# Reading the interface between a minibinder and an NlpC/P60 protein

The target is an NlpC/P60 family protein from Nocardioides, possibly a single domain of it. Its site is formed mostly by loops, with some help from helices and strands, and mixes tyrosines, prolines and arginines.

Target sequence: MTSSTTTTAPTTAPTTAPTTQAPASSTTSSTSSVTNVAHVISTKKAGAKAKKKKARKRGLPTRRRALLKARSRTGAPYVYGGNGPRAFDCSGLTRWAYAKVGKYLPRTSSAQAGAVKRIRSPKRGDLVFFHNRGRVYHVGLYAGKNRVFHASRPGKPVGQERIWTSSVFFGRA

The starting design, a helical minibinder of 65 residues: SMEEFKAWMKENELPFTMKTLKVLHQQFTQSRNYKGMTEEMKKRADDFYAKIIAEAEEYEKQQQQ

Backbone model:
């Protein structure tokens, strides 16, 4: 390991391990704890009925609504460790998008691949996992017509592009 | 865009210096995301950091005048 860990590198900078929160503006206990027990309990009781009503009235599956949320961030910058709402890395975008529609994904792309149902025929909003010999290194949302919506790399804004490799598989959250 | 990246740095209280940017770049290159990229994608990501590091270097020189 290098000694650069003791440099003035900010704690909010991305870590190399897929285990911890990316730096989201000093979010040590993370904003996910903002939807704390009191909110969850309140929404659980009334929200159960309201959620059933909303789901029946909307007509769009959760995956499609997640893709719409992700598309609202078109143009956002890629930042390693970014988890929204203004900057994202690949798994930060998918996690943020699905959280907005009530589904929680793990922080890293490889953990997301293990947490979803593997599927062969993706539909819009399903997850696209990119891999090298089965080792997942990237994730995005399937945008239809062999395209992915994702936070791809530094210097490229969040957006859509053609899936550029056959080394992919799909998952449904 | 580079301006949006700089805004993100400011929001997160990251100083706009060569030292900080080199650490951010190094941390990214150790990620599975970077290691799994094609050589072309790696080059584009590395070029972005090279450009913004060069900008920070010039900024620091101006602050020393």
């Amino acid at each position: 390991m290098t000694s650069s860990t003791t440099t003035t590198a900010p704690t909010t900078a991305p870590t190399t391990a897929p285990t911890t929160q990316a730096p989201a503006s000093s979010t040590t206990s993370s904003t996910s704890s903002v939807t704390n027990v009191a909110h969850v309990i309140s929404t659980k009781k009334a929200g159960a009925k309201a959620k059933k009503k909303k789901a029946r009235k909307r007509g769009l599956p959760t995956r499609r609504r997640a893709l719409l949320k992700a598309r609202s961030r078109t143009g956002a910058p890629y930042v390693y460790g970014g988890n929204g709402p203004r900057a994202f890395d690949c798994s930060g975008l998918t996690r943020w998008a699905y959280a907005k529609v009530g589904k929680y994904l793990p922080r890293t792309s490889s953990a997301q691949a293990g947490a979803v149902k593997r599927i062969r025929s993706p539909k819009r909003g399903d997850l696209v996992f990119f891999h090298n010999r089965g080792r997942v290194y990237h994730v995005g949302l399937y945008a239809g017509k062999n395209r992915v919506f994702h936070a791809s790399r530094p210097g490229k804004p969040v957006g859509q592009e053609r899936i550029w490799t056959s080394s992919v598989f799909f998952g449904r959250a | 865009s580079m301006e949006e990246f700089k805004a993100w740095m400011k929001e997160n209280e990251l100083p706009f210096t060569m030292k900080t940017l080199k650490v951010l770049h190094q941390q990214f290159t150790q990620s599975r995301n970077y290691k799994g990229m094609t050589e072309e994608m790696k080059k584009r990501a590395d070029d972005f950091y090279a450009k913004i590091i060069a900008e920070a270097e010039e900024y620091e020189k101006q602050q020393q005048q």

Every structure and binding outcome here is predicted, not measured. Each variant is made from the best design so far, called the parent, and compared with it. Edits always refer to the binder.

## Helix 2 and the loops on either side

By the model's reckoning, the Leu24Val variant is a far weaker binder than the parent, here the starting design. Leu24, on helix 2, rests against target Ala13, whereas the variant cannot be placed reliably on the target. Valine is shorter and less comfortable in a helix, so both reach and local structure may suffer. Leucine stays.

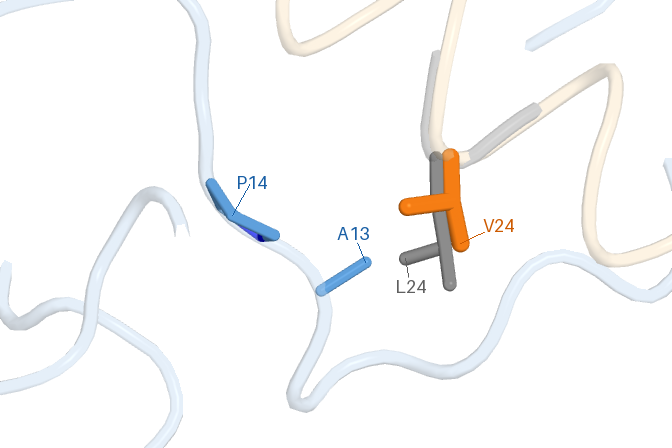
Leu24Val overlaid on the parent's pose near target Ala13 and Pro14, with the old side chain gray, the new one orange and target residues blue. Dashes in these pictures mark polar contacts in a single prediction; the text goes by what most predictions agree on, which may be fewer bonds.

Introduced into the parent, Leu14Pro produces a large loss in predicted binding. This loop leucine has no steady target contact in the parent, and the variant has no dependable pose, so contacts do not explain the result. Leucine may support the loop's shape, which proline's restricted backbone could further disturb.

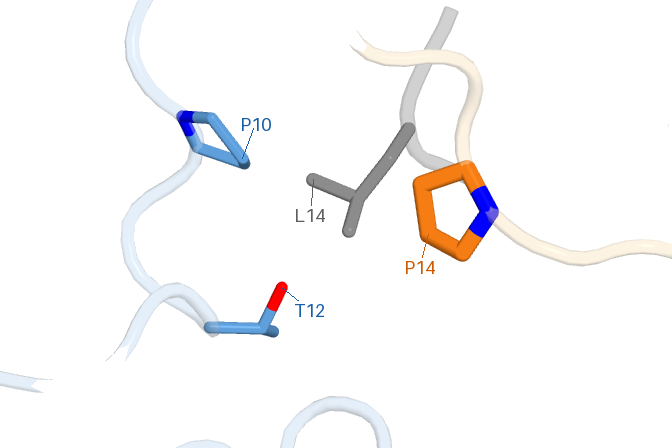
Leu14Pro overlaid on the parent's pose, with target Pro10 and Thr12.

In the Ser31Tyr variant, the modelled association with the target is much weaker than in the parent. Ser31, in the loop after helix 2, sits against target Tyr80. With tyrosine there, no convincing complex emerges, perhaps because a space that suits serine cannot take an aromatic ring.

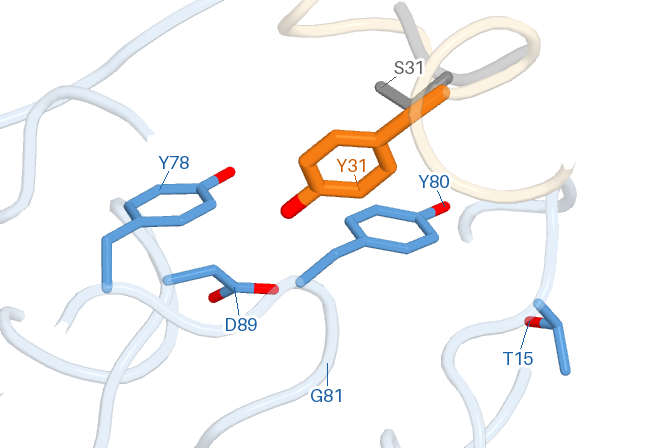
Ser31Tyr overlaid on the parent's pose, near target Tyr78, Tyr80 and Asp89.

## Helix 4 and the target loop around Arg153

After Phe48Gln, the binder is expected to show a large loss in affinity relative to the parent. Phe48, on helix 4, covers target Pro154 and Gly155, while the variant's placement is uncertain. A proline and a glycine offer a good surface for a flat ring, and flexible, polar glutamine is probably a poor substitute.

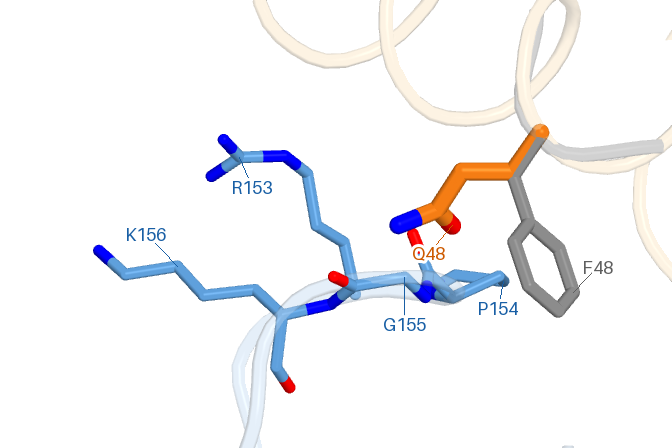
Phe48Gln overlaid on the parent's pose, along target Arg153, Pro154, Gly155 and Lys156.

Carrying Arg44Glu, the binder forms a predicted interaction that is far stronger than the parent's. Arg44, also on helix 4, lies against target Arg153, bringing positive charges together. Glutamate forms a salt bridge with that arginine, and binder Met41 gains contact with it too. Turning repulsion into attraction is the likely explanation. This variant becomes the parent.

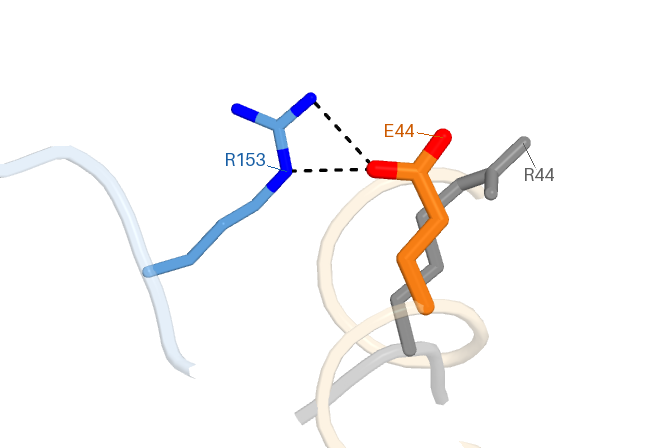
Arg44Glu beside target Arg153.

## The loop after helix 1

The model rates Glu13Arg+Leu14Arg a weaker binder than the parent. Neither loop position holds a steady target contact before or after, although the binder shifts on the target. The contacts give no explanation, and the charge reversal at position 13 cannot be separated from the replacement of leucine. Both edits are dropped.

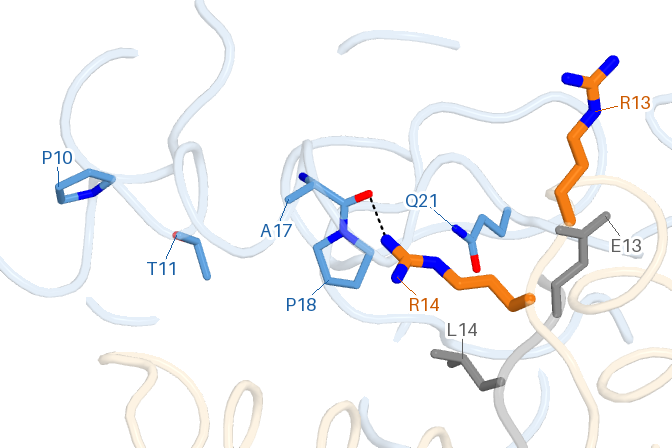
Glu13Arg+Leu14Arg, with target Pro10, Thr11, Ala17, Pro18 and Gln21.

## Helix 2 against target Tyr80 and Pro154

Introduced together, Phe28Ser+Ala45Thr produce essentially no net change in computed binding. Phe28, on helix 2, meets target Tyr78, Tyr80 and Pro154, whereas serine only grazes the latter two. Position 45, on helix 4, touches Pro154 as either alanine or threonine. Elsewhere, binder Met37 trades target Arg153 for His138 and Trp164, and binder Asn33 loses its hydrogen bond to the backbone of target Tyr137. These gains and losses may cancel, and the parent is kept.

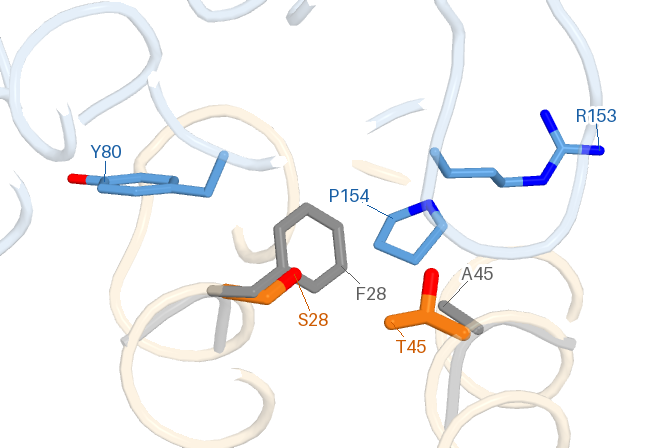
Phe28Ser+Ala45Thr near target Tyr80, Arg153 and Pro154, with the parent overlaid on the new pose.

In the Phe28Met+Thr38Val variant, the predicted hold on the target is far weaker than in the parent. The edits remove the ring that meets target Tyr78, Tyr80 and Pro154, along with the hydroxyl of a loop threonine that brushes target Trp164. There is no trustworthy pose from which to read new contacts, and neither edit can be blamed alone.

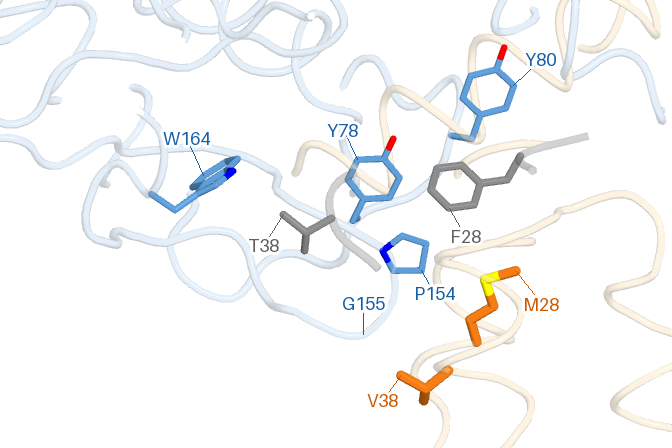
Phe28Met+Thr38Val overlaid on the parent's pose, with target Tyr78, Tyr80, Pro154 and Trp164.

After Phe28Thr, the binder is predicted to gain affinity over the parent. Threonine keeps the contact with target Pro154 and gives up those with Tyr78 and Tyr80, so the contacts alone do not account for the improvement. One reading is that a compact side chain fits better here, with threonine's methyl group supplying packing that serine lacks. The serine and methionine variants are compatible with this, though each carries a second edit. Phe28Thr joins Arg44Glu in the parent.

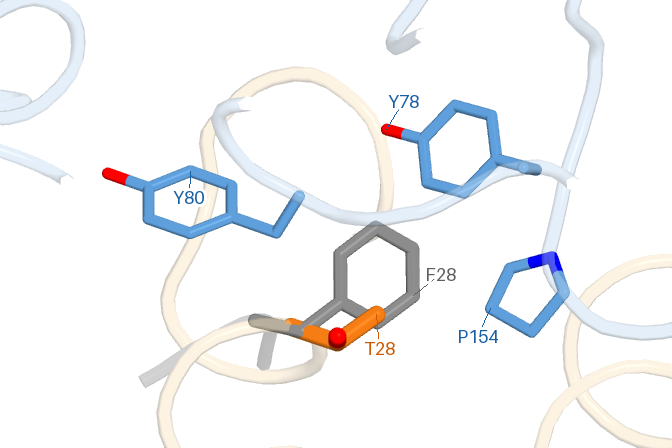
Phe28Thr, with target Tyr78, Tyr80 and Pro154.

Carrying Gln27Phe, the binder forms a modelled interaction that roughly matches the parent's. Gln27, on helix 2, leans on target Tyr80, and phenylalanine keeps that contact while reaching target Val37, Ala38 and Ile41. The pose changes, bringing binder Trp8 and Asn12 against target Val40 and allowing a backbone hydrogen bond between binder Ser1 and target Gly75. The added contact brings no evident benefit, so glutamine stays.

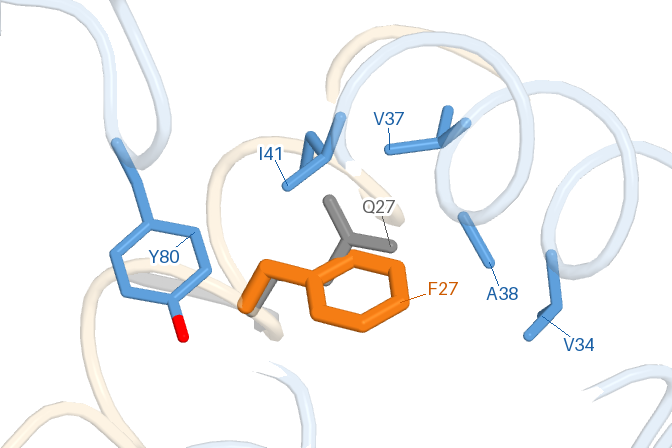
Gln27Phe near target Val37, Ala38, Ile41 and Tyr80, with the parent overlaid on the new pose.

## Helices 3 and 4 beside target Tyr137 and Trp164

By the model's reckoning, Arg32Phe binds far more weakly than the parent. Arg32, on helix 3, hydrogen bonds to the backbone of target Val136 and lies along Tyr137. Phenylalanine loses both interactions and meets target Arg135 in an altered pose. Its ring has no hydrogen bond donor, so the loss plausibly reflects a missing polar anchor on this strand.

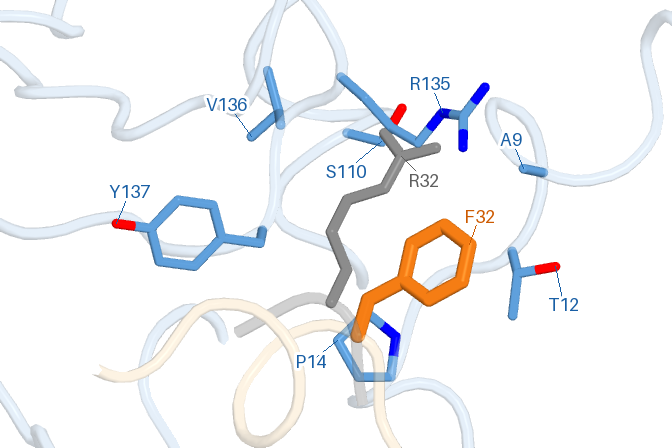
Arg32Phe, with target Ser110, Arg135, Val136 and Tyr137.

Placed in the parent, Met41Glu produces a steep drop in predicted binding. Met41, on helix 4, nestles against target Arg153 and Trp164. Glutamate still touches Arg153 and even forms a salt bridge with it, but the tryptophan contact disappears and the binder moves. Since binder Glu44 already pairs with that arginine in the parent, another acid probably adds too little to repay the lost nonpolar packing.

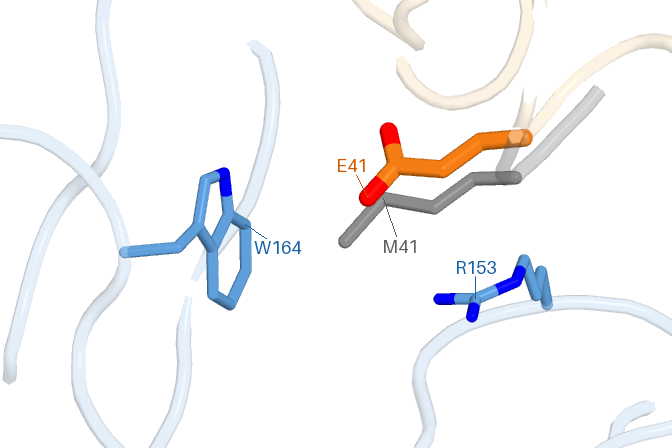
Met41Glu, with target Arg153 and Trp164.

## Helix 1 and the end of helix 3

In the Phe5Ala variant, the computed association is weaker than in the parent. This helix 1 position only skims target Pro77 with either side chain, so its direct contacts say little about the loss. The pose shifts, and binder Arg32 picks up contact with target Arg135. The ring may help to position helix 1, and it is retained.

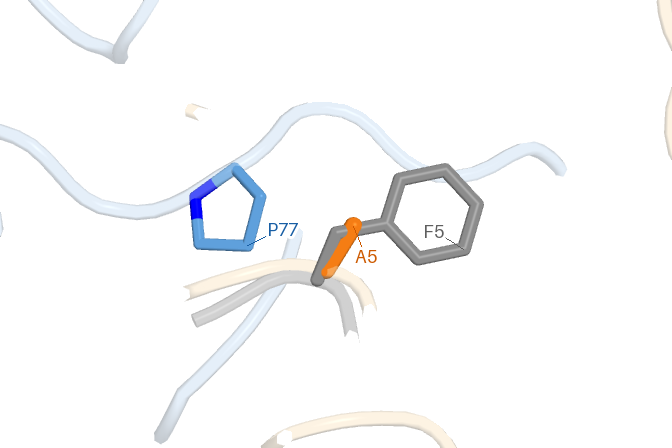
Phe5Ala beside target Pro77.

After Ala7Val+Gly36Gln, expected affinity falls far below the parent's. Ala7, on helix 1, makes only glancing contact with target Arg86, as does Gly36, on helix 3, with target Tyr137. The variant finds no well-defined position on the target. Valine could unsettle its helix, or position 36 could need glycine's small size and backbone freedom, but the pair leaves the cause open.

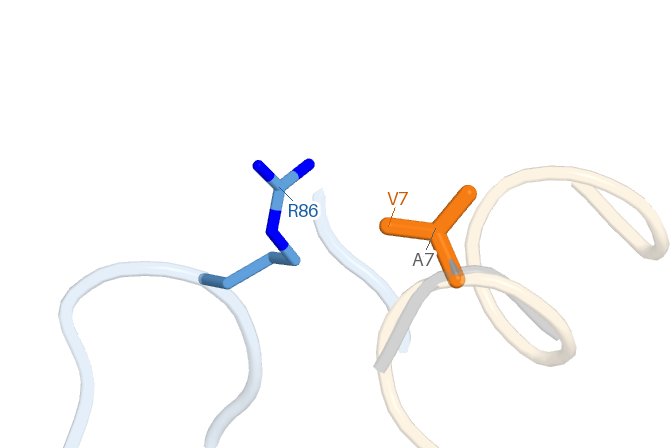
The Ala7Val edit overlaid on the parent's pose, beside target Arg86.

## The target surface from Tyr78 to Pro154

Carrying Glu44Gln+Phe48Val, the binder forms a far weaker predicted interaction than the parent does. On helix 4, the salt bridge from position 44 to target Arg153 becomes a hydrogen bond. Valine at position 48 still meets target Pro154 and Gly155, though it has less surface to offer, and the pose changes. Losing the charge and losing the ring could both contribute, in proportions this variant cannot reveal.

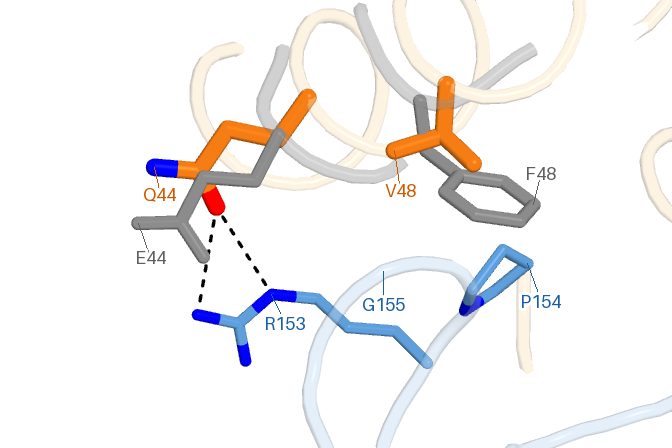
Glu44Gln+Phe48Val, with target Arg153, Pro154 and Gly155.

The model judges Glu4Ala+Asn33Gln a stronger binder than the parent. Position 4, on helix 1, rests on target Pro77 before and after. Asn33, on helix 3, hydrogen bonds to target Tyr78 and His138. In a shifted pose, glutamine keeps those bonds, adds others to the backbone of target Ala151 and Ser152, and fits against Tyr78 and Cys90. Its extra methylene plausibly lets the amide reach further into the site, although a contribution from Glu4Ala cannot be excluded. Both edits pass into the parent.

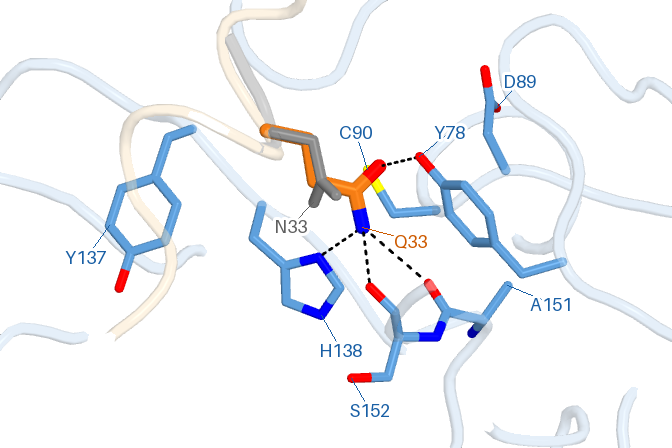
The Asn33Gln edit among target Tyr78, Cys90, His138, Ala151 and Ser152, with the parent overlaid on the new pose.

## The binder loop facing target Ser33

Introduced into this parent, Leu14Ser produces a large loss in modelled binding. Leu14 now lies against target Ser33, whereas serine makes no lasting target contact and the binder repositions. The proline and arginine variants also fare worse, even though their parents lack that contact. This suggests that leucine's nonpolar bulk has a wider role, perhaps in supporting the binder's own fold. The edit is dropped.

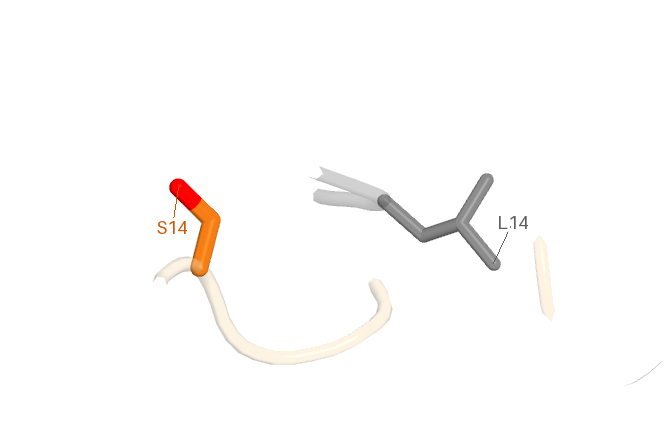
Leu14Ser with the parent overlaid on the new pose, and no target residue near enough to be drawn.

## The whole interface

The best design overall is the start with Glu4Ala+Phe28Thr+Asn33Gln+Arg44Glu. It is predicted to bind far better than the starting design, and its interface is modelled with confidence.

Final sequence: SMEAFKAWMKENELPFTMKTLKVLHQQTTQSRQYKGMTEEMKKEADDFYAKIIAEAEEYEKQQQQ

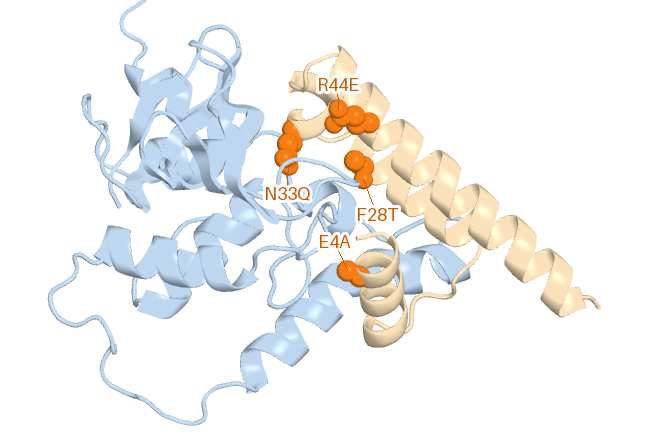
The whole final complex, with the target pale blue, the binder pale orange and the side chains that differ from the start as orange spheres.

Around target Arg153, Pro154 and Gly155, the predictions favor a well-placed negative charge surrounded by nonpolar packing. On the binder, that means glutamate at 44 to pair with the arginine, methionine at 41 to span it and target Trp164, and an aromatic ring at 48 over the proline and glycine. Compact Thr28 joins binder Ala45 and Tyr49 around the same proline.

Near target Tyr78 and His138, they favor polar side chains long enough to reach the target's backbone: arginine at binder position 32 and glutamine at 33, the latter tested only alongside alanine at 4. A small residue at 31 suits the approach to target Tyr80. On helix 1, binder Phe5 and Trp8 cover the patch of target Pro77, Val79 and Ala87, while Glu11 pairs with target Arg86, although positions 8 and 11 are untested.

The predictions argue against a positive charge at binder position 44, an acid at 41, aromatic replacements at 31 or 32, and giving up the leucines at 14 and 24 or the rings at 5 and 48. Overall, they favor matching each side chain's charge, size and reach to its part of the target over simply adding contact.